Biochemist: What surface does this antibody Fv cover on the SpoIIAA-like protein from Desulfobaculum bizertense?

The target is: MIERIVLPQNSEALAFRICEKVTKEEYLDVVRPAAEEAFSGDKKIPLFIEVEPGTSFEVAALFEDSFVALKFHGKISRAAFVADEAWIKNTVSVVKTVLRIDAQTFPHEQRLDAIQWVTQ

The starting Fv is: VH: QVQLKESGPGLVAPSQSLSITCTVSGFPLIAYDANWVRQPPEKGLEWLGMINLFGFSFYNSALKSRLSITKDNSKSQVFLKMNSLQTDDTARYYCAMGKHGEGLEYWGQGTLVTVSA VL: NIMMTQSPSSLAVSAGEKVTMSCKSSQSVYHRLIEKDFLAWYQQKPGQSPKLLIYWASTRASGVPDRFTGSGSGTDFTLTINSVQTEDLAVYYCHQYYFLGTFGGGTKLEIK

Here is the predicted structure of the unmutated complex.
């Protein structure tokens, strides 16, 4: 499941909470429209992604989602990833080194620190 | 100077597993999608699967149950594992690399795998 | 899987002649977000690994001679060699990478 959320004290950030199983329909219905809207202007936008433990992805969703990052990476000011799972570190390493986004991973107990950091 | 080199077992008995390592030099593996492609003798190319730069793996639907593709960015290595080999799995196995959303710019020389009783 | 059909399976021409070959996909390979057709062409000379010629249907890879031209969109694609040279003896493969990956069956080009 992918849910668009609103961060405290920052309505300009693009934010998602991700849990259970992510489907292609949720990517098409939630992520892509939200990204197209949020990145339509010239201003760079903070990105916040919270991934709950045990989250899984439908193959088609993963394949499509990888191109959203390629398309919009220049429109992102900072990216915070709230996740405890080991695989997120490789994703964030790519985001930092290949896409050149100022990005950090935070454990779930530091969720508020992640929100404060990403909105600076 | 870019180099991709496949290292595999050469000969495999039927019903056994295949493991091939692709070792990459001359560019950072983390920035590329890694693909596995095979070619049976005197036949065409068959895409087996890939692991994208983010570390997610995708497979040819017909072979998915037998394939595993992983990588180690720190060692610049990509791994192919294929289970339950039969004689029609005899082929030259290539690793090939491309930037995400582009074509496969770099190819290894391939390694021949023969499946024989 | 997206199926890829190449035609003809083989052809023979004289050096200097123009060659066209076709690649058709069972569904569109146009990526709406990237705004490109995810279609590539590869050349495989005898005893060699495949070499990338064209990606995004019409973009020449680095170092590929101008005589190689890719065209088409959606489901119908063409590779053209405007003046075939003797070193162009090869099998030519198309490849979709829009969803998973699929190679066409190949077109074998022989030089008379």
């Amino acid at each position: 499941m992918i849910e668009r959320i609103v961060l405290p004290q920052n309505s300009e950030a693009l934010a998602f909470r991700i849990c259970e199983k992510v489907t292609k329909e949720e990517y098409l219905d939630v992520v892509r429209p939200a990204a197209e809207e949020a990145f339509s202007g010239d201003k760079k936008i903070p990105l916040f992604i919270e991934v709950e433990p045990g989250t899984s992805f439908e193959v088609a969703a993963l394949f499509e989602d990888s191109f959203v990052a390629l398309k919009f990476h220049g429109k992102i000011s900072r990216a915070a990833f709230v996740a405890d799972e080991a695989w997120i570190k490789n994703t964030v390493s790519v985001v930092k080194t290949v896409l050149r986004i100022d990005a950090q991973t935070f454990p779930h107990e530091q969720r508020l620190d992640a929100i404060q950091w990403v909105t600076q | 100077q870019v180099q991709l080199k496949e290292s595999g077992p050469g000969l495999v008995a039927p019903s056994q597993s295949l493991s091939i390592t692709c070792t990459v030099s001359g560019f950072p593996l983390i920035a590329y999608d890694a693909n596995w492609v095979r070619q049976p003798p005197e036949k065409g190319l068959e895409w087996l699967g890939m692991i994208n730069l983010f570390g997610f793996s995708f497979y040819n639907s017909a072979l998915k149950s037998r394939l595993s593709i992983t990588k180690d960015n720190s060692k610049s290595q990509v791994f192919l594992k294929m289970n339950s080999l039969q004689t029609d799995d005899t082929a030259r196995y290539y690793c090939a690399m491309g930037k995400h959303g582009e074509g496969l710019e770099y190819w290894g020389q391939g390694t021949l795998v023969t499946v024989s009783a | 899987n997206i199926m890829m059909t190449q035609s003809p399976s083989s052809l023979a021409v004289s050096a200097g002649e123009k060659v066209t070959m076709s690649c058709k996909s069972s569904q569109s390979v146009y990526h709406r977000l990237i705004e490109k057709d995810f279609l590539a062409w590869y050349q495989q000379k005898p005893g060699q690994s495949p070499k990338l010629l064209i990606y995004w249907a019409s973009t020449r890879a680095s170092g590929v001679p101008d005589r190689f031209t890719g065209s088409g969109s959606g489901t119908d694609f063409t590779l053209t060699i405007n003046s075939v040279q003797t070193e162009d003896l090869a099998v030519y493969y198309c490849h979709q990478y829009y969803f998973l990956g699929t190679f066409g069956g190949g077109t074998k080009l022989e030089i008379k």

Structural biologist: A largely hydrophobic, helical face. All structures and outcomes here are computed, not measured, with each effect coming from a comparison of predicted interfaces. Numbering is sequential along each chain. Antibody residues are marked heavy or light; the rest are the target's.

Biochemist: What do light H31N, L33M and Y98L do in the first trial?

Structural biologist: They are expected to reduce affinity. Light N31 only grazes F67, where histidine rested, and light M33 loses a backbone hydrogen bond to K71. Light 98 stays peripheral. No single swap can be blamed, and the start remains the incumbent, our best design so far.

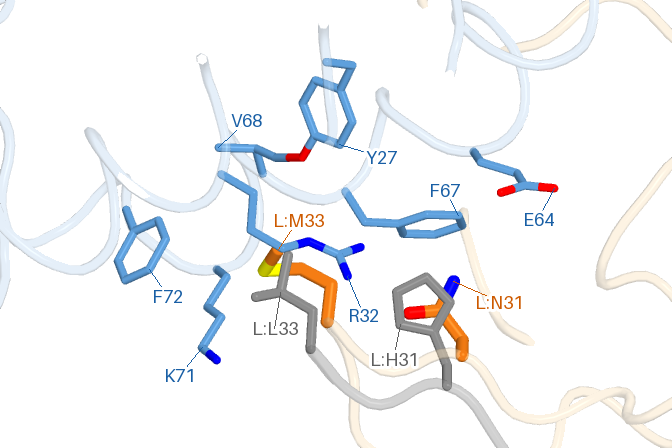
Light L33M and H31N near target F67, K71 and F72, with old side chains gray, new ones orange and target residues blue. In every panel, a dashed line is a polar contact in that particular model; the discussion ignores those that don't recur across predictions.

Biochemist: And light F38L?

Structural biologist: It is predicted to be harmless, but no gain, so the incumbent stays. Leucine still lies against F67, suggesting that a ring is dispensable here.

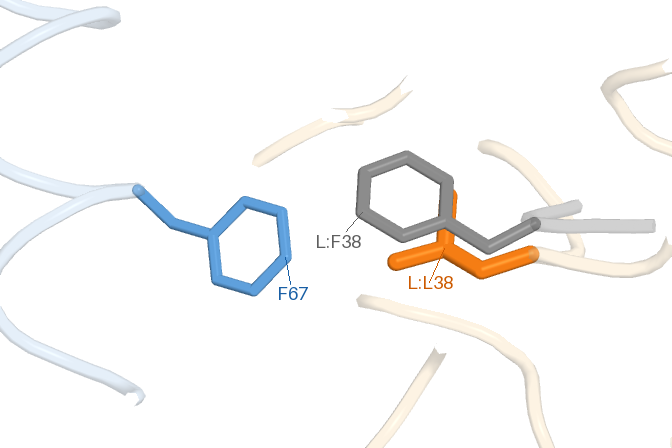
Light F38L beside target F67.

Biochemist: What about light I34V?

Structural biologist: That variant is predicted to bind more weakly. Isoleucine reaches both F67 and L70, while valine, one carbon smaller, keeps only F67. The lost hydrophobic contact probably explains it.

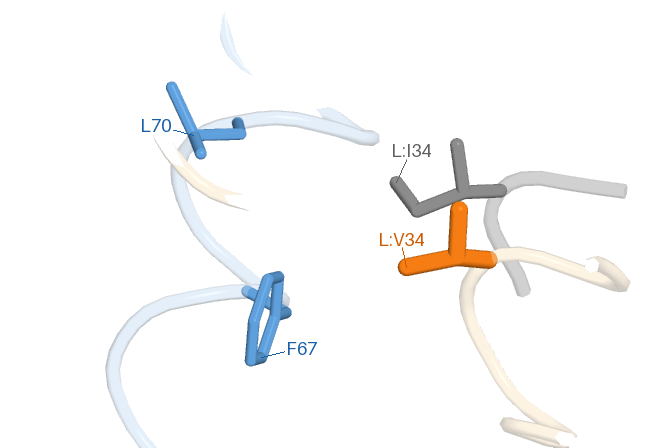
Light I34V with target F67 and L70.

Biochemist: How do heavy N52S and F54W fare?

Structural biologist: The pair is expected to enhance affinity and enters the incumbent. Heavy 52 gives up a faint contact with S66. Heavy W54 keeps phenylalanine's contacts with S66, N90 and V94, adds A69, T91 and V95, and hydrogen-bonds to the S66 backbone. A larger ring with an NH donor plausibly suits this site, though neither swap is tested alone.

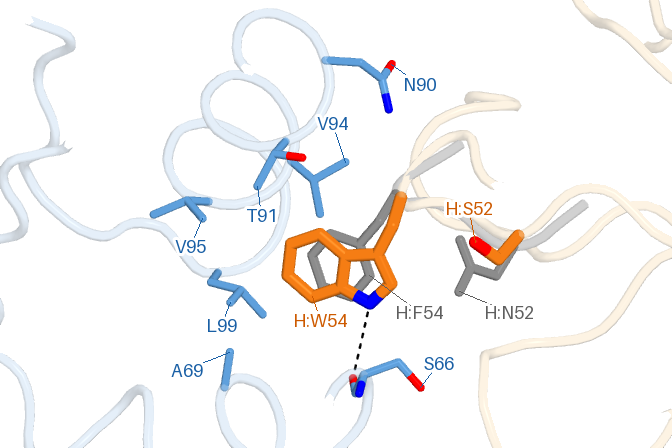
Heavy F54W and N52S among target S66, A69, T91 and V95.

Biochemist: Then heavy W54Y with light F99W?

Structural biologist: This is expected to be a much weaker binder. Heavy Y54 loses A69, V95 and the hydrogen bonds to S66 and N90. Light W99 adds V59 to its neighbors A60 and F63, apparently without compensating.

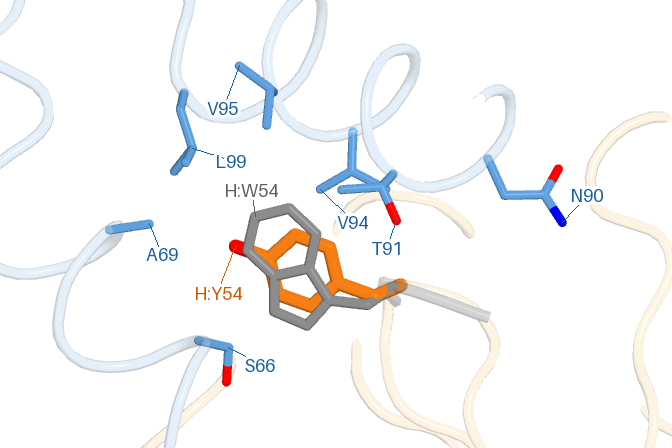
Heavy W54Y facing target S66, A69, N90 and V95.

Biochemist: What of heavy S52N with light Y98N and F99W?

Structural biologist: That design is predicted to bind more tightly and becomes the incumbent. Heavy N52 brushes S66 again, light 98 remains marginal, and light W99 keeps A60 and F63. Elsewhere, heavy W54 gains L70 and L99, and heavy H100 bonds to the S66 backbone. Credit is shared, but the previous loss now looks more attributable to heavy W54Y.

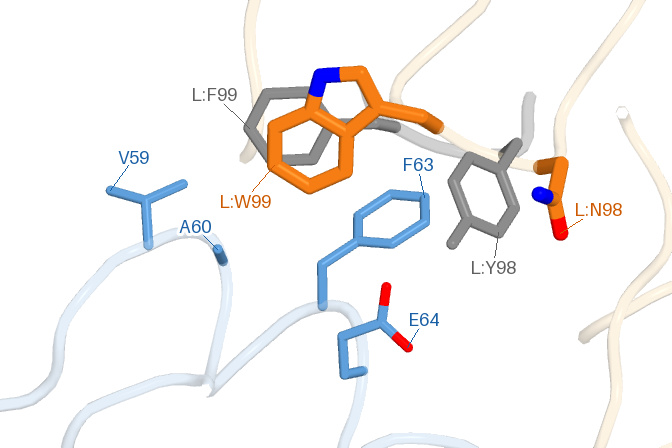
Light F99W and Y98N near target A60, F63 and E64.

Biochemist: And light L100P alone?

Structural biologist: It is computed to be favorable and joins the incumbent. Proline surrenders leucine's contact with F63, yet heavy L53 gains L70 and light H31 hydrogen-bonds to E64. Proline restricts the backbone, so the benefit may come indirectly through loop shape.

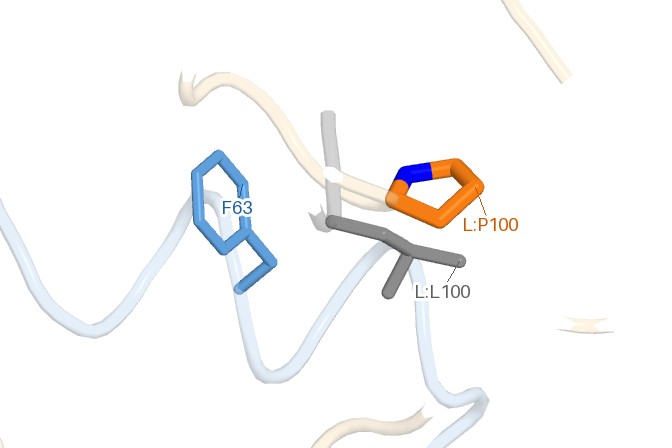
Light L100P beside target F63.

Biochemist: What happens with heavy W54N and G55K?

Structural biologist: They are predicted to be very harmful. Tryptophan's broad packing and hydrogen bonds give way to glancing contacts with S66 and V94, while heavy K55 finds no lasting partner. Asparagine is probably too small and polar for this site.

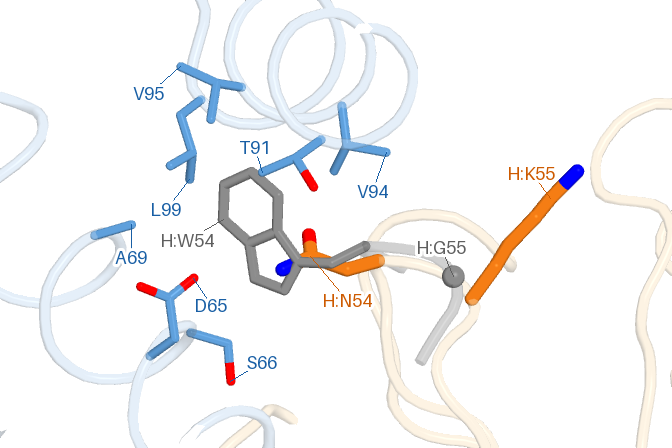
Heavy W54N and G55K near target D65, S66 and V94.

Biochemist: How about heavy H100D with light L33W and N98G?

Structural biologist: Together they are expected to reduce affinity sharply. Heavy D100 still hydrogen-bonds to S66, but loses histidine's packing there and its bond to the backbone. Light W33 no longer nestles against F67 or K71, and light 98 still just skims F63. Either of the first two swaps could be responsible.

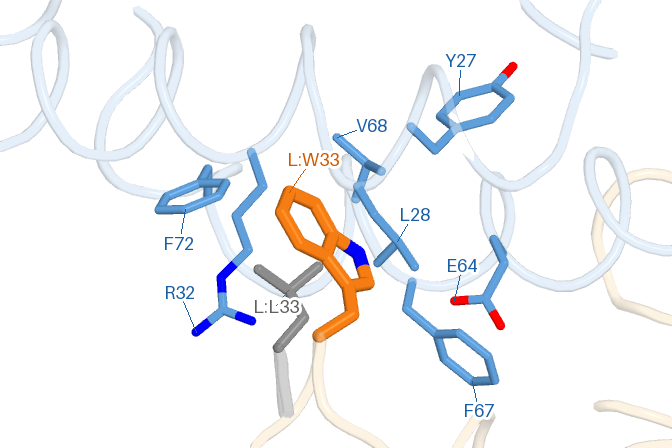
Light L33W among target R32, F67, V68 and F72.

Biochemist: And heavy N52Y?

Structural biologist: It is computed to be strongly unfavorable. Tyrosine presses closer to S66 and neighboring residues gain contacts, but heavy I30, A31 and L53 lose S93, V98 and L70, respectively. The extra bulk may displace these loops.

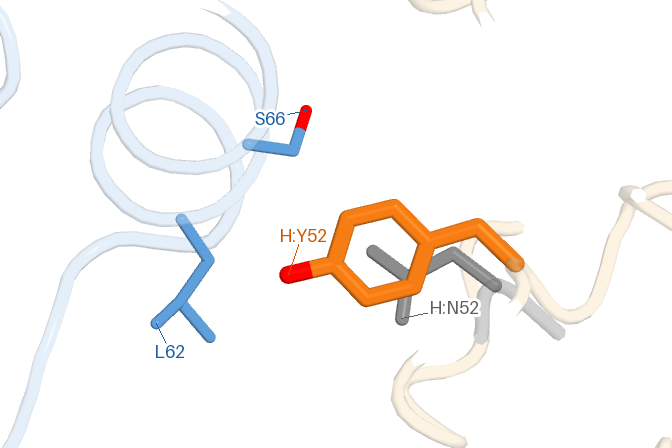
Heavy N52Y with target L62 and S66.

Biochemist: What do heavy W54M and F58M give?

Structural biologist: A design predicted to bind far more weakly. Heavy M54 retains only L99, and heavy M58 trades L62 for A60. Flexible methionines seem poor substitutes for flat rings, despite being hydrophobic.

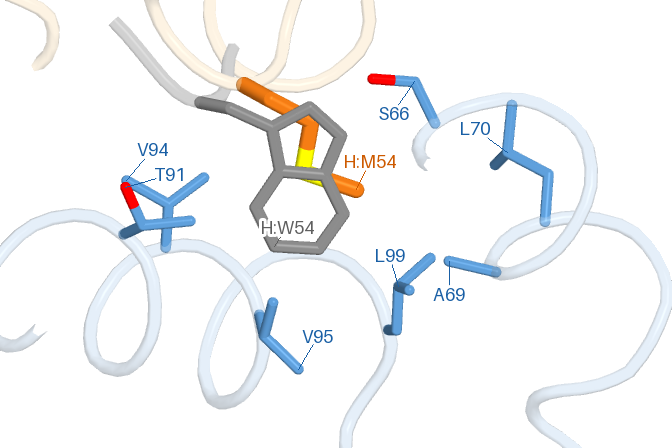
Heavy W54M among target S66, L70, V94 and L99.

Biochemist: What about light F38G?

Structural biologist: That swap is predicted to be very harmful. Removing the side chain removes its contact with F67, and heavy L53 and W54 also slip off L70. This position may help seat the whole Fv.

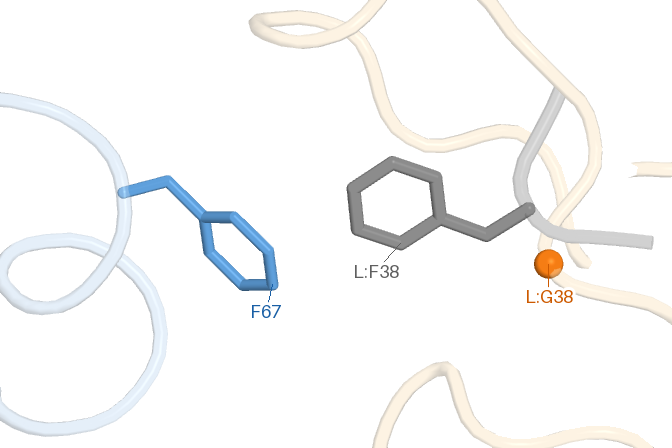
Light F38G next to target F67.

Biochemist: And light F38Y?

Structural biologist: It too is expected to reduce affinity greatly. Tyrosine still meets F67, so the local contact doesn't explain it, although heavy L53 and W54 again lose L70. Since leucine is tolerated in an earlier incumbent, the hydroxyl's polarity or added length may be the problem.

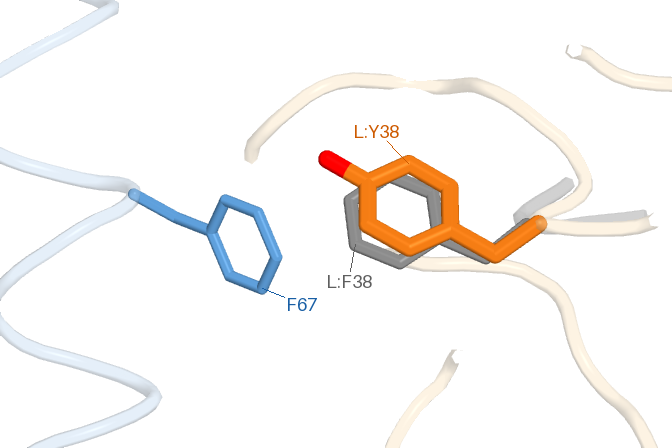
Light F38Y facing target F67.

Biochemist: How does the trial of heavy F58M and G101H go?

Structural biologist: The result is expected to be a far weaker binder. Heavy M58 loses L62, while heavy H101 only grazes F67, as glycine does. Heavy W54 also loses L70 and its bond to the S66 backbone. Both trials containing heavy F58M lose its L62 contact, but neither isolates that swap.

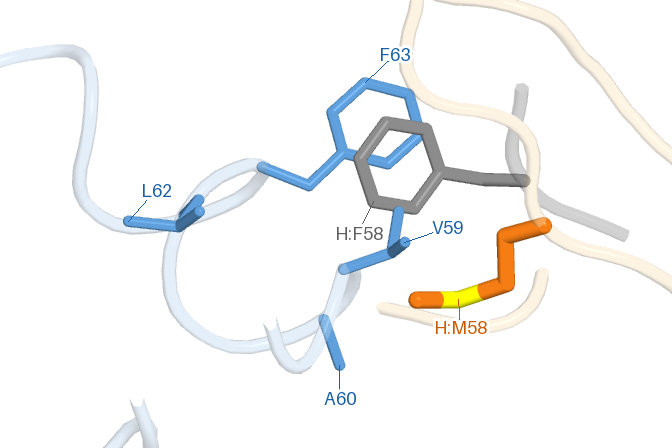
Heavy F58M near target V59, L62 and F63.

Biochemist: What of heavy F56I and G101A with light R32V?

Structural biologist: They are computed to be highly unfavorable. Heavy I56 keeps L62, and heavy A101 settles against F67. Light V32 escapes the like charge of target R32 but forfeits arginine's salt bridge to E36, which may matter more.

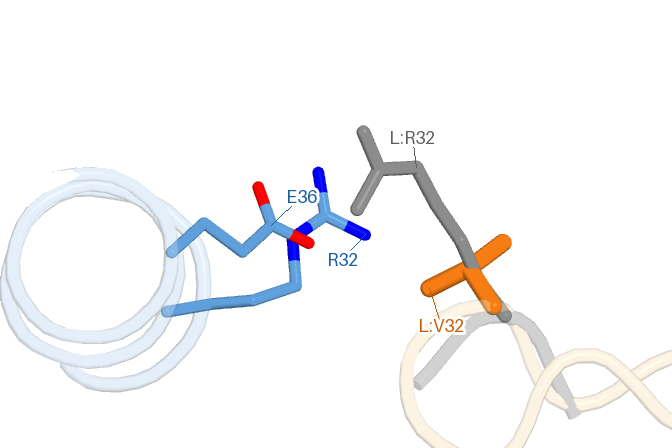
Light R32V with target R32 and E36.

Biochemist: And heavy I30M and N52S with light F38Y?

Structural biologist: This variant is predicted to bind much more weakly. Heavy M30 exchanges S93 and V94 for T97, heavy S52 leaves S66, and light Y38 stays on F67. Light F38Y is already damaging alone, so the heavy swaps are hard to judge.

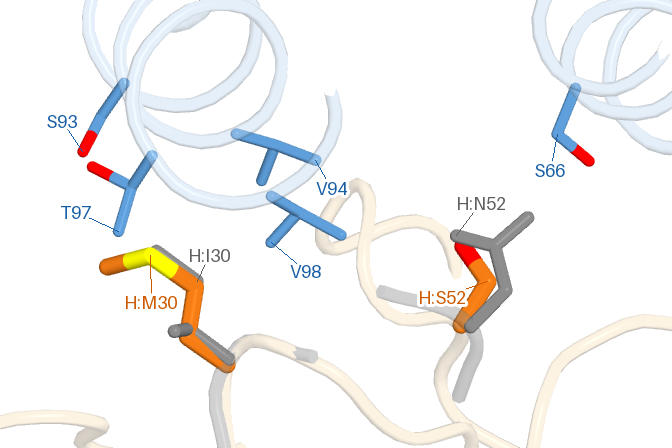
Heavy I30M and N52S near target S66, S93, V94 and T97.

Biochemist: Which design is best overall?

Structural biologist: The incumbent carrying heavy F54W and light Y98N, F99W and L100P, with heavy 52 back to asparagine. It has a confidently modelled interface and is predicted to bind far more tightly than the start.

Its sequence is: VH: QVQLKESGPGLVAPSQSLSITCTVSGFPLIAYDANWVRQPPEKGLEWLGMINLWGFSFYNSALKSRLSITKDNSKSQVFLKMNSLQTDDTARYYCAMGKHGEGLEYWGQGTLVTVSA VL: NIMMTQSPSSLAVSAGEKVTMSCKSSQSVYHRLIEKDFLAWYQQKPGQSPKLLIYWASTRASGVPDRFTGSGSGTDFTLTINSVQTEDLAVYYCHQYNWPGTFGGGTKLEIK

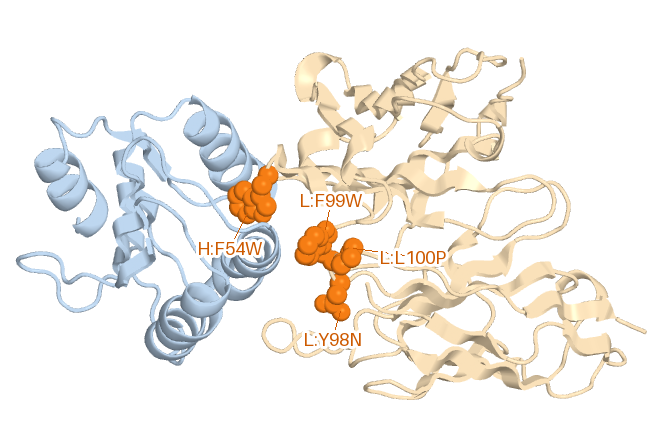
The final complex, with the target pale blue, the binder pale orange and side chains that differ from the start as orange spheres.

Biochemist: So what does this target want from a binder?

Structural biologist: The predictions favor well-fitted hydrophobic side chains supported by hydrogen bonds. Central is tryptophan at heavy 54, bridging the helix bearing S66 and L70 and the one bearing V94, with heavy H100 also bonding to S66. Aromatic heavy F58 and light W99 cover V59 and F63. Around F67, they favor leucine at light 33, isoleucine at light 34, and phenylalanine or perhaps leucine at light 38. Light R32 supplies a positive charge for E36, and light P100 seems to help indirectly.

They argue against tyrosine at heavy 52, valine at light 34, glycine or tyrosine at light 38 and, from combined swaps only, replacing heavy W54. They also favor keeping L70 covered, since most designs predicted to bind more weakly lose a contact there, often away from the swap itself.